The target is a single-stranded DNA-binding protein from Alphaproteobacteria.

Target sequence: MTNIVILNGNLGADPEVRNTGNGNRVANFSLATSRPRYADGSIVRDENGRAEQDTEWHRVVAFNGQAKSAEKCVKGMKVLVIGRNKTQKWTDKEGVTRYTTEVIAEKIEFQAWPKRVNDAGGANDPDDEIPF

Starting minibinder sequence: GEAERRFEALKDRLMDAFIDGDAAEMRRLMRENGLTGQLPEPEPENYFMFMDRLPPLRDEFLALQ

The two are predicted to dock like this:
């Protein structure tokens, strides 16, 4: 049986990373994937003619080797994630049944770096946009 | 306060035990602190479930202080 998820999207924030004293590492982050939004068979456009986006947010966790890769990521960076889905059923403190689907990363590939918002003081960050 | 600092220390130890896959240490920490909250087995697939159960566990811990 097969459980494979392939996501290509942008990080919503810098990853949260934790290392243990036994050498194990975890990283977690949110990843946004988007599609053009449609209404009545046509792409919905904003006032500037740009396609409005239908955005889906994914919670991603990575362990050990994949956590090392995730640790290099920053907010807005575009990555390819290959992993598996895991859906958890839980009851919140109000007694409401909830379902959360997460992605366990098995491979993370860097695709694009975000542009810098503030360029004062130099740009030696290896996560900066290429080229230059 | 002191109780909140004690919980943060407990949370750190629980998180390390989970990441290390050490279910026995997780159970020991829960028992040592008189906590009855249920935490999932320390498997990668359960990471977010574990994280989501920490706020309710904080509430239980503080209520016992």
């Amino acid at each position: 049986m097969t459980n494979i998820v392939i996501l290509n999207g942008n990080l919503g924030a810098d990853p949260e990373v934790r290392n243990t004293g036994n050498g194990n590492r975890v990283a977690n982050f949110s990843l946004a994937t988007s599609r053009p939004r449609y209404a009545d068979g046509s792409i919905v456009r904003d006032e500037n003619g740009r396609a409005e986006q239908d955005t889906e947010w994914h919670r991603v966790v990575a362990f050990n080797g994949q956590a090392k890769s995730a640790e290099k990521c920053v907010k807005g960076m575009k990555v390819l994630v290959i992993g598996r889905n895991k859906t958890q059923k839980w009851t919140d403190k109000e007694g409401v049944t909830r379902y959360t689907t997460e992605v366990i990363a098995e491979k993370i590939e860097f695709q694009a770096w975000p542009k810098r918002v503030n360029d004062a003081g130099g740009a030696n960050d290896p996560d900066d946009e290429i080229p230059f | 306060g002191e109780a909140e600092r004690r919980f943060e220390a407990l949370k750190d130890r629980l998180m390390d035990a989970f990441i290390d896959g050490d279910a026995a240490e997780m159970r020991r920490l829960m028992r040592e602190n008189g906590l009855t909250g249920q935490l999932p087995e320390p498997e990668p697939e359960n990471y977010f479930m574990f994280m989501d159960r920490l706020p309710p566990l904080r509430d239980e811990f503080l209520a016992l202080q």

Every structure and outcome here is a computed prediction, with no laboratory measurement behind it.

In round 1, binder D12 forms a salt bridge and a backbone hydrogen bond with target R18, while binder E45 contacts target R84, K86 and Q88. Should D12S with E45D be avoided?

No, the pair boosts predicted binding and becomes the reference, the best design so far, on which the next substitutions are made. S12 trades its salt bridge for a hydrogen bond to R18. The shorter D45 stays paired with R84 and against K86 but loses a backbone hydrogen bond to Q88. These contacts do not readily explain the gain.

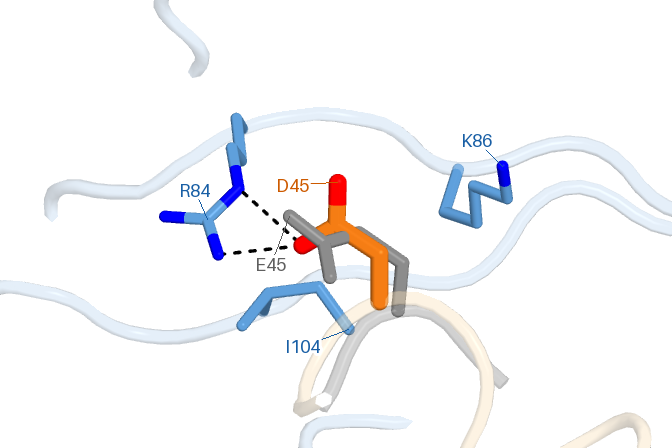
Binder E45D near target R84, K86 and I104, with the old side chain gray, the new one orange and target residues blue. Here and below, any dashes link polar atoms that lie close in one sampled model; a bond that most other predictions lack is treated as absent in the text.

In round 2, binder D20 hydrogen-bonds to target T20, N22 and N24. Binder Y47 lies against target strand residues V26, N28, V61 and F63, hydrogen-bonding to N28. Would a D20P, Y47W variant outcompete the reference?

No, it is predicted to lose badly, and it finds no reliable binding position. Proline may distort the first helix while removing hydrogen bonds, and tryptophan may be too bulky for the tyrosine's site.

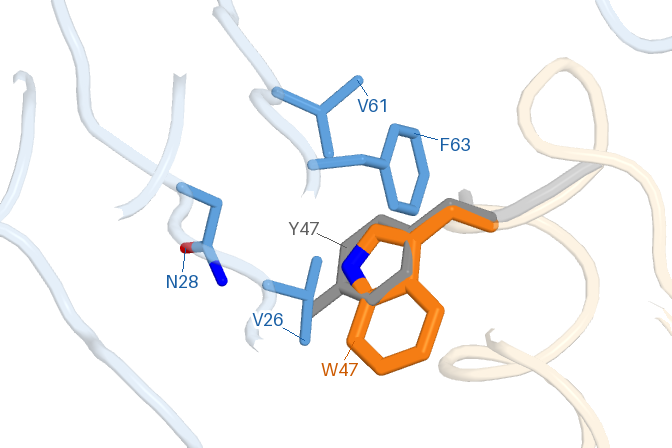
Binder Y47W beside target V26, N28, V61 and F63.

Round 3 changes binder M15, which rests against target R18, and binder Y47, on the target patch around V61. Does M15D with Y47H make a better binder?

No, a far worse one in the prediction, with its placement uncertain. Both replacements are smaller and more polar, so lost nonpolar contact is a plausible cause.

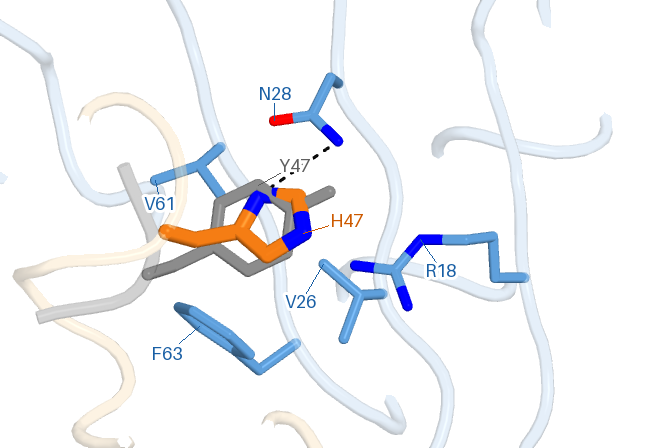
Binder Y47H with target R18, V26, N28, V61 and F63.

Round 4 alters binder D20, the partner of target T20, N22 and N24, and binder D52, which hydrogen-bonds to target Q88 near the like charge of target E102. What is the impact of D20A with D52N on binding strength?

Computed binding strength decreases sharply, and no dependable complex emerges. Alanine cannot reproduce the side-chain hydrogen bonds of D20, which may outweigh any relief from neutralizing D52.

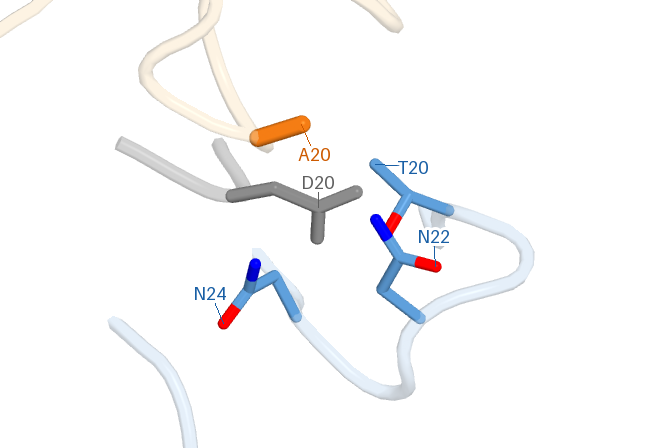
Binder D20A beside target T20, N22 and N24.

In round 5, binder D16 forms a salt bridge with target R18 and touches target T20, while binder P44 sits against target F63. Is the D16S, P44W variant a stronger binder than the reference?

No, it is predicted to be much weaker, and its orientation is unresolved. Serine gives up the charge pairing, and tryptophan may not fit where compact proline does.

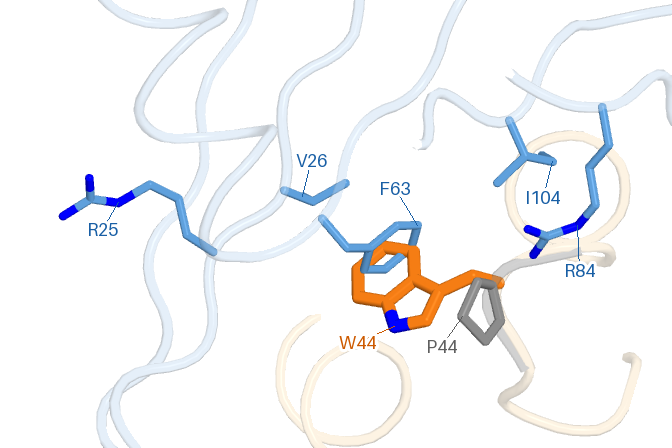
Binder P44W, laid onto the reference pose, with target R25, V26, F63, R84 and I104.

In round 6, binder F48 lies across target R59, V60, V61 and E102, and binder M49 contacts target Q88. How does F48K with M49N change binding?

It erodes predicted binding, leaving no trustworthy picture of the new contacts. Replacing two hydrophobic side chains with polar ones probably weakens packing, and lysine may also be repelled by R59.

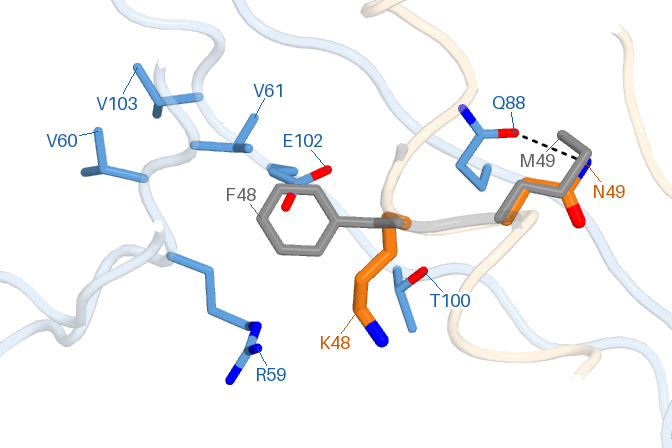
Binder F48K and M49N with target residues including R59, V61, Q88 and E102.

Round 7 changes binder F48, on the target surface around R59 and V61, and binder P56, which has no consistent target contact. Should F48W with P56D be avoided?

No, the pair improves predicted binding and becomes the reference. W48 keeps contact with target R59, V61 and E102, reaches N28 in place of V60, and adds a backbone hydrogen bond with E102. D56 leans on target loop residue K93 and hydrogen-bonds to its backbone. Nearby, binder N46 gains a hydrogen bond to target Q88, and binder M49 reaches target W90 and T100. The broader ring and the new loop contact may both help.

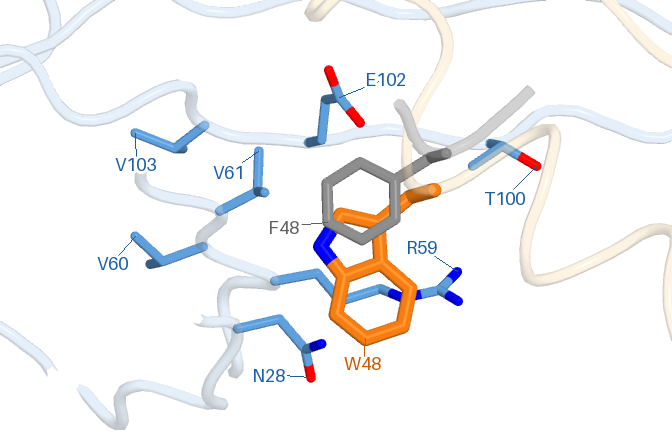
Binder F48W with target residues including N28, R59, V61 and E102.

In round 8, binder P44 touches target F63 and binder D56 holds target K93. Would a P44Y, D56Y variant outcompete the reference?

No, it would be expected to lose by a wide margin, and its position on the target is unclear. Tyrosine may crowd either site, and at 56 it removes a charge suited to the neighboring lysine.

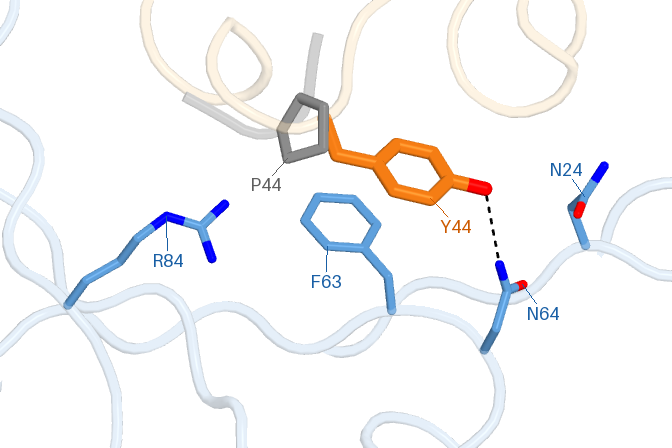
Binder P44Y near target N24, F63, N64 and R84.

Round 9 alters binder P44, against target F63, and binder D45, which pairs with target R84 and touches target K86. Does P44M with D45L make a better binder?

No, it is modelled as far worse, without a settled binding mode. Leucine cannot form the salt bridge, and flexible methionine may lose the backbone restraint that proline supplies.

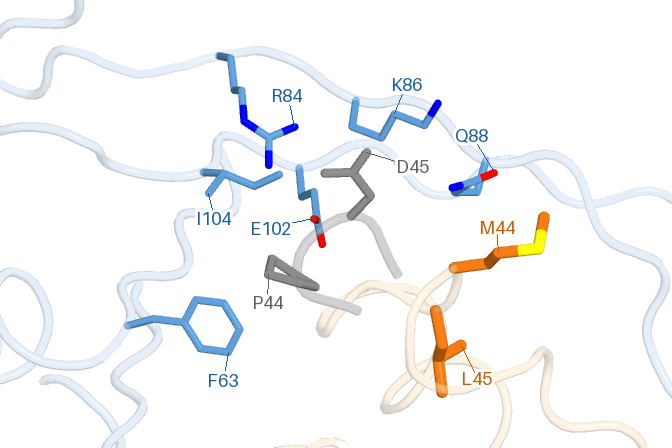
Binder D45L and P44M, laid onto the reference pose, with target residues including F63, R84 and K86.

In round 10, binder D56 hydrogen-bonds to the backbone of target K93, and binder D59 forms a salt bridge with the same lysine. What impact does D56K with D59N have on binding strength?

Predicted binding strength falls steeply. Neither new residue keeps a regular contact with the target. Binder N46 and W48 also lose their hydrogen bonds, and binder M49 leaves target W90. Removing both acids and adding a positive charge likely releases the K93 loop and loosens the adjoining interface.

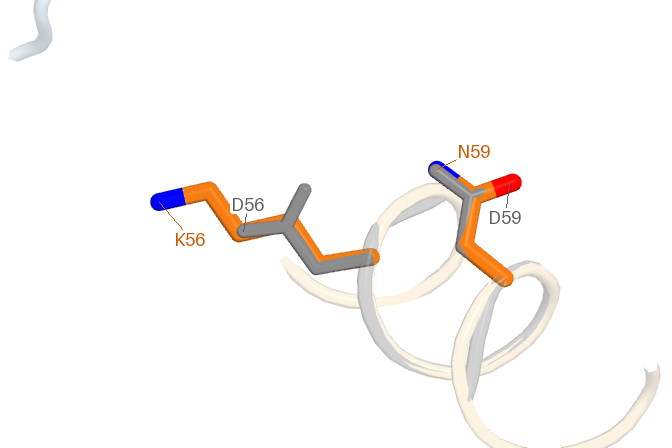
Binder D56K and D59N, with the old binder laid onto the new pose and no target residue close enough to draw.

In round 11, binder Y47 covers target V26, N28, V61 and F63, while binder M49 touches target Q88, W90 and T100. Is the Y47R, M49A variant a stronger binder than the reference?

No, it is predicted to be weaker. The binder shifts, with R47 forming a salt bridge to target E102 and reaching target P131 and F132, while A49 keeps only W90. Binder P44 leaves target F63, and binder D45 loses its salt bridge to target R84. The new contacts apparently fail to make up for those lost.

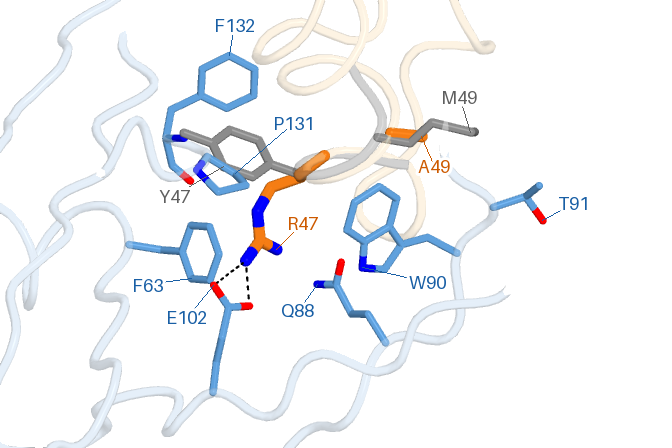
Binder Y47R and M49A, with the old binder laid onto the new pose, near target residues including W90, E102, P131 and F132.

Round 12 also starts from binder Y47, bonded to target N28, and binder M49, against target Q88, W90 and T100. How does Y47H with M49Y change binding?

It severely erodes computed binding, and the binder cannot be placed with confidence. Histidine may cover the nonpolar patch poorly, and a rigid ring at 49 may fit less easily than methionine.

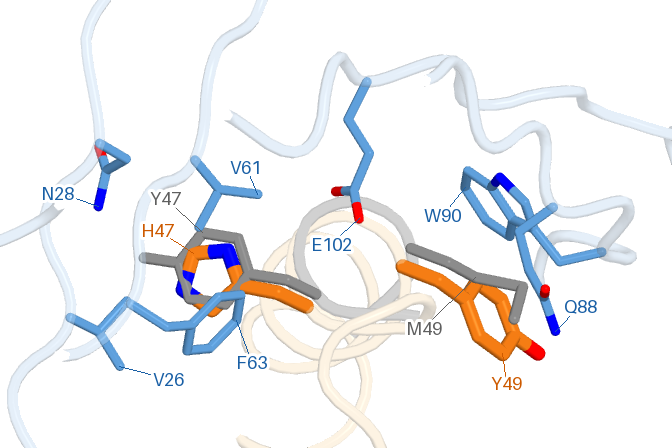
Binder Y47H and M49Y with target residues including N28, V61, F63, Q88 and W90.

In round 13, binder D45 pairs with target R84, and binder Y47 both touches and hydrogen-bonds to target N28. Should D45L with Y47F be avoided?

Yes, predicted binding drops greatly, with no convincing arrangement of the two proteins. Phenylalanine keeps the ring but lacks the hydroxyl, and leucine removes the charge. D45L also appears in round 9, so this result does not establish that the hydroxyl is essential.

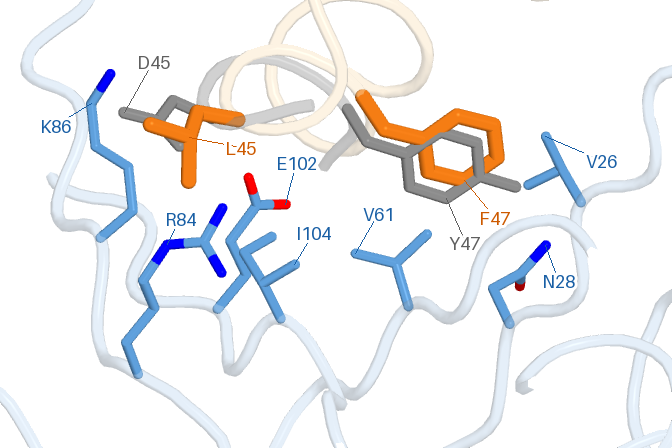
Binder Y47F and D45L with target residues including V26, N28, V61, R84 and K86.

In round 14, binder N46 hydrogen-bonds to target Q88, and binder D56 to the backbone of target K93. Would an N46T, D56R variant outcompete the reference?

No, it is predicted to fall far behind, and its contacts are uncertain. Arginine may repel K93, as lysine may in round 10, and threonine may not reach Q88.

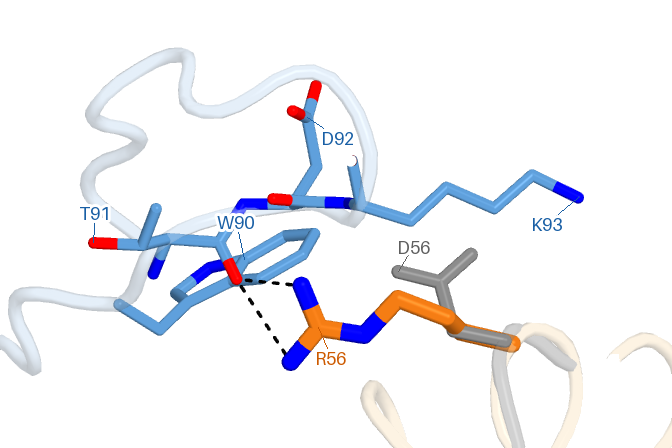
Binder D56R near target W90, T91, D92 and K93.

Round 15 changes binder S12, hydrogen-bonded to target R18, and binder N46, hydrogen-bonded to target Q88. Does S12N with N46Y make a better binder?

No, the prediction is a much worse one, lacking a well-defined fit. Both new side chains can form hydrogen bonds, but their greater size may spoil the geometry.

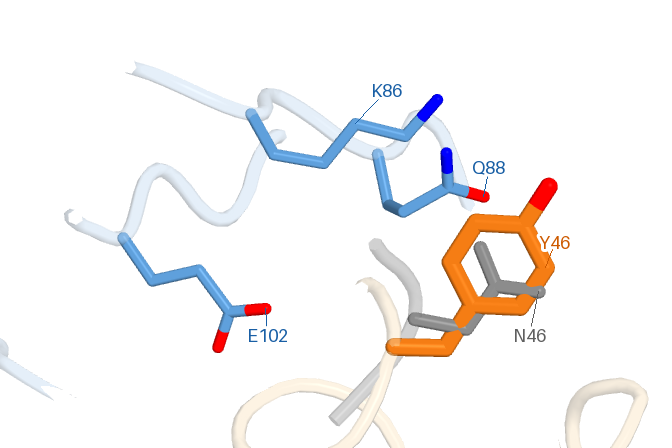
Binder N46Y beside target K86, Q88 and E102.

In round 16, binder M51 makes no lasting target contact, and binder R53 rests on target W90. What is the impact of M51R with R53M on binding strength?

Predicted binding strength increases greatly, and this variant becomes the reference. R51 forms a salt bridge with target E16 and a hydrogen bond with target N28, while M53 keeps the contact with W90. The new polar links are a likely reason, though methionine may also suit the tryptophan ring, and neither substitution is tested alone.

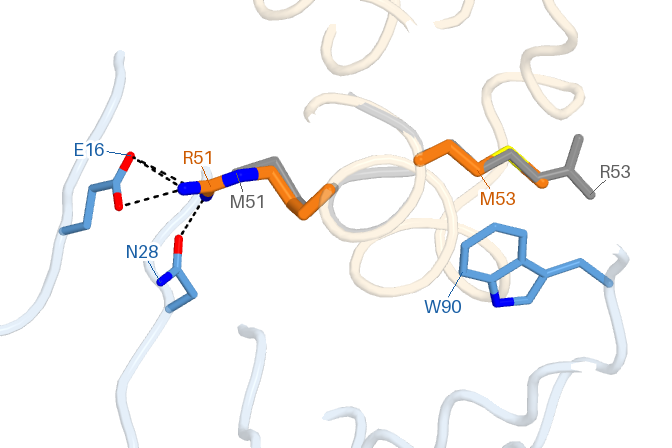
Binder M51R and R53M with target E16, N28 and W90.

The best design overall is that of round 16, carrying D12S, E45D, F48W, M51R, R53M and P56D. It is predicted to bind far better than the starting design, and its interface is modelled with confidence.

Final sequence: GEAERRFEALKSRLMDAFIDGDAAEMRRLMRENGLTGQLPEPEPDNYWMFRDMLPDLRDEFLALQ

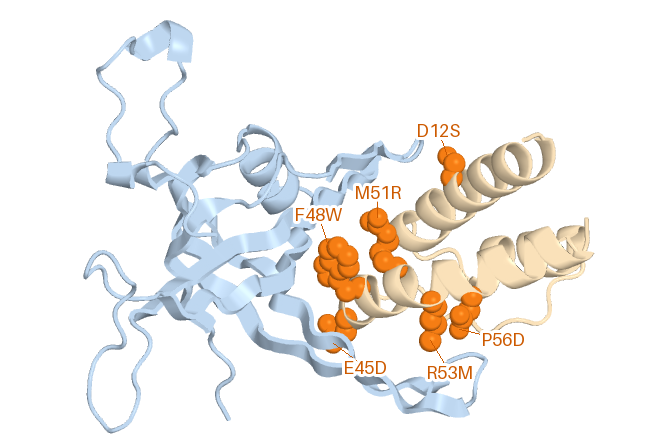
The final complex, with the target pale blue, the binder pale orange and side chains that differ from the start as orange spheres.

What does this target want from a binder? Because substitutions always come in pairs, preferences at single positions are inferences. The predictions favor an aromatic center on the binder's third helix, with Y47 and W48 covering the target strands around N28 and V61. Beside it they favor compact binder P44 against target F63, and methionines at binder positions 49 and 53 against target W90.

Around that center they favor matched charges and hydrogen bonds: binder D45 for target R84, binder R51 for target E16, binder D56 and D59 for target K93, and binder N46 for target Q88. On the first helix, the binder's small polar S12, acidic D16 and nonpolar M15 and I19 gather around target R18, while binder D20 bonds to target T20, N22 and N24.

The predictions disfavor designs that enlarge binder P44, replace binder Y47 or N46, put polar residues at binder positions 48 and 49, strip the acids from binder positions 16, 20 or 45, or set a positive charge opposite target K93.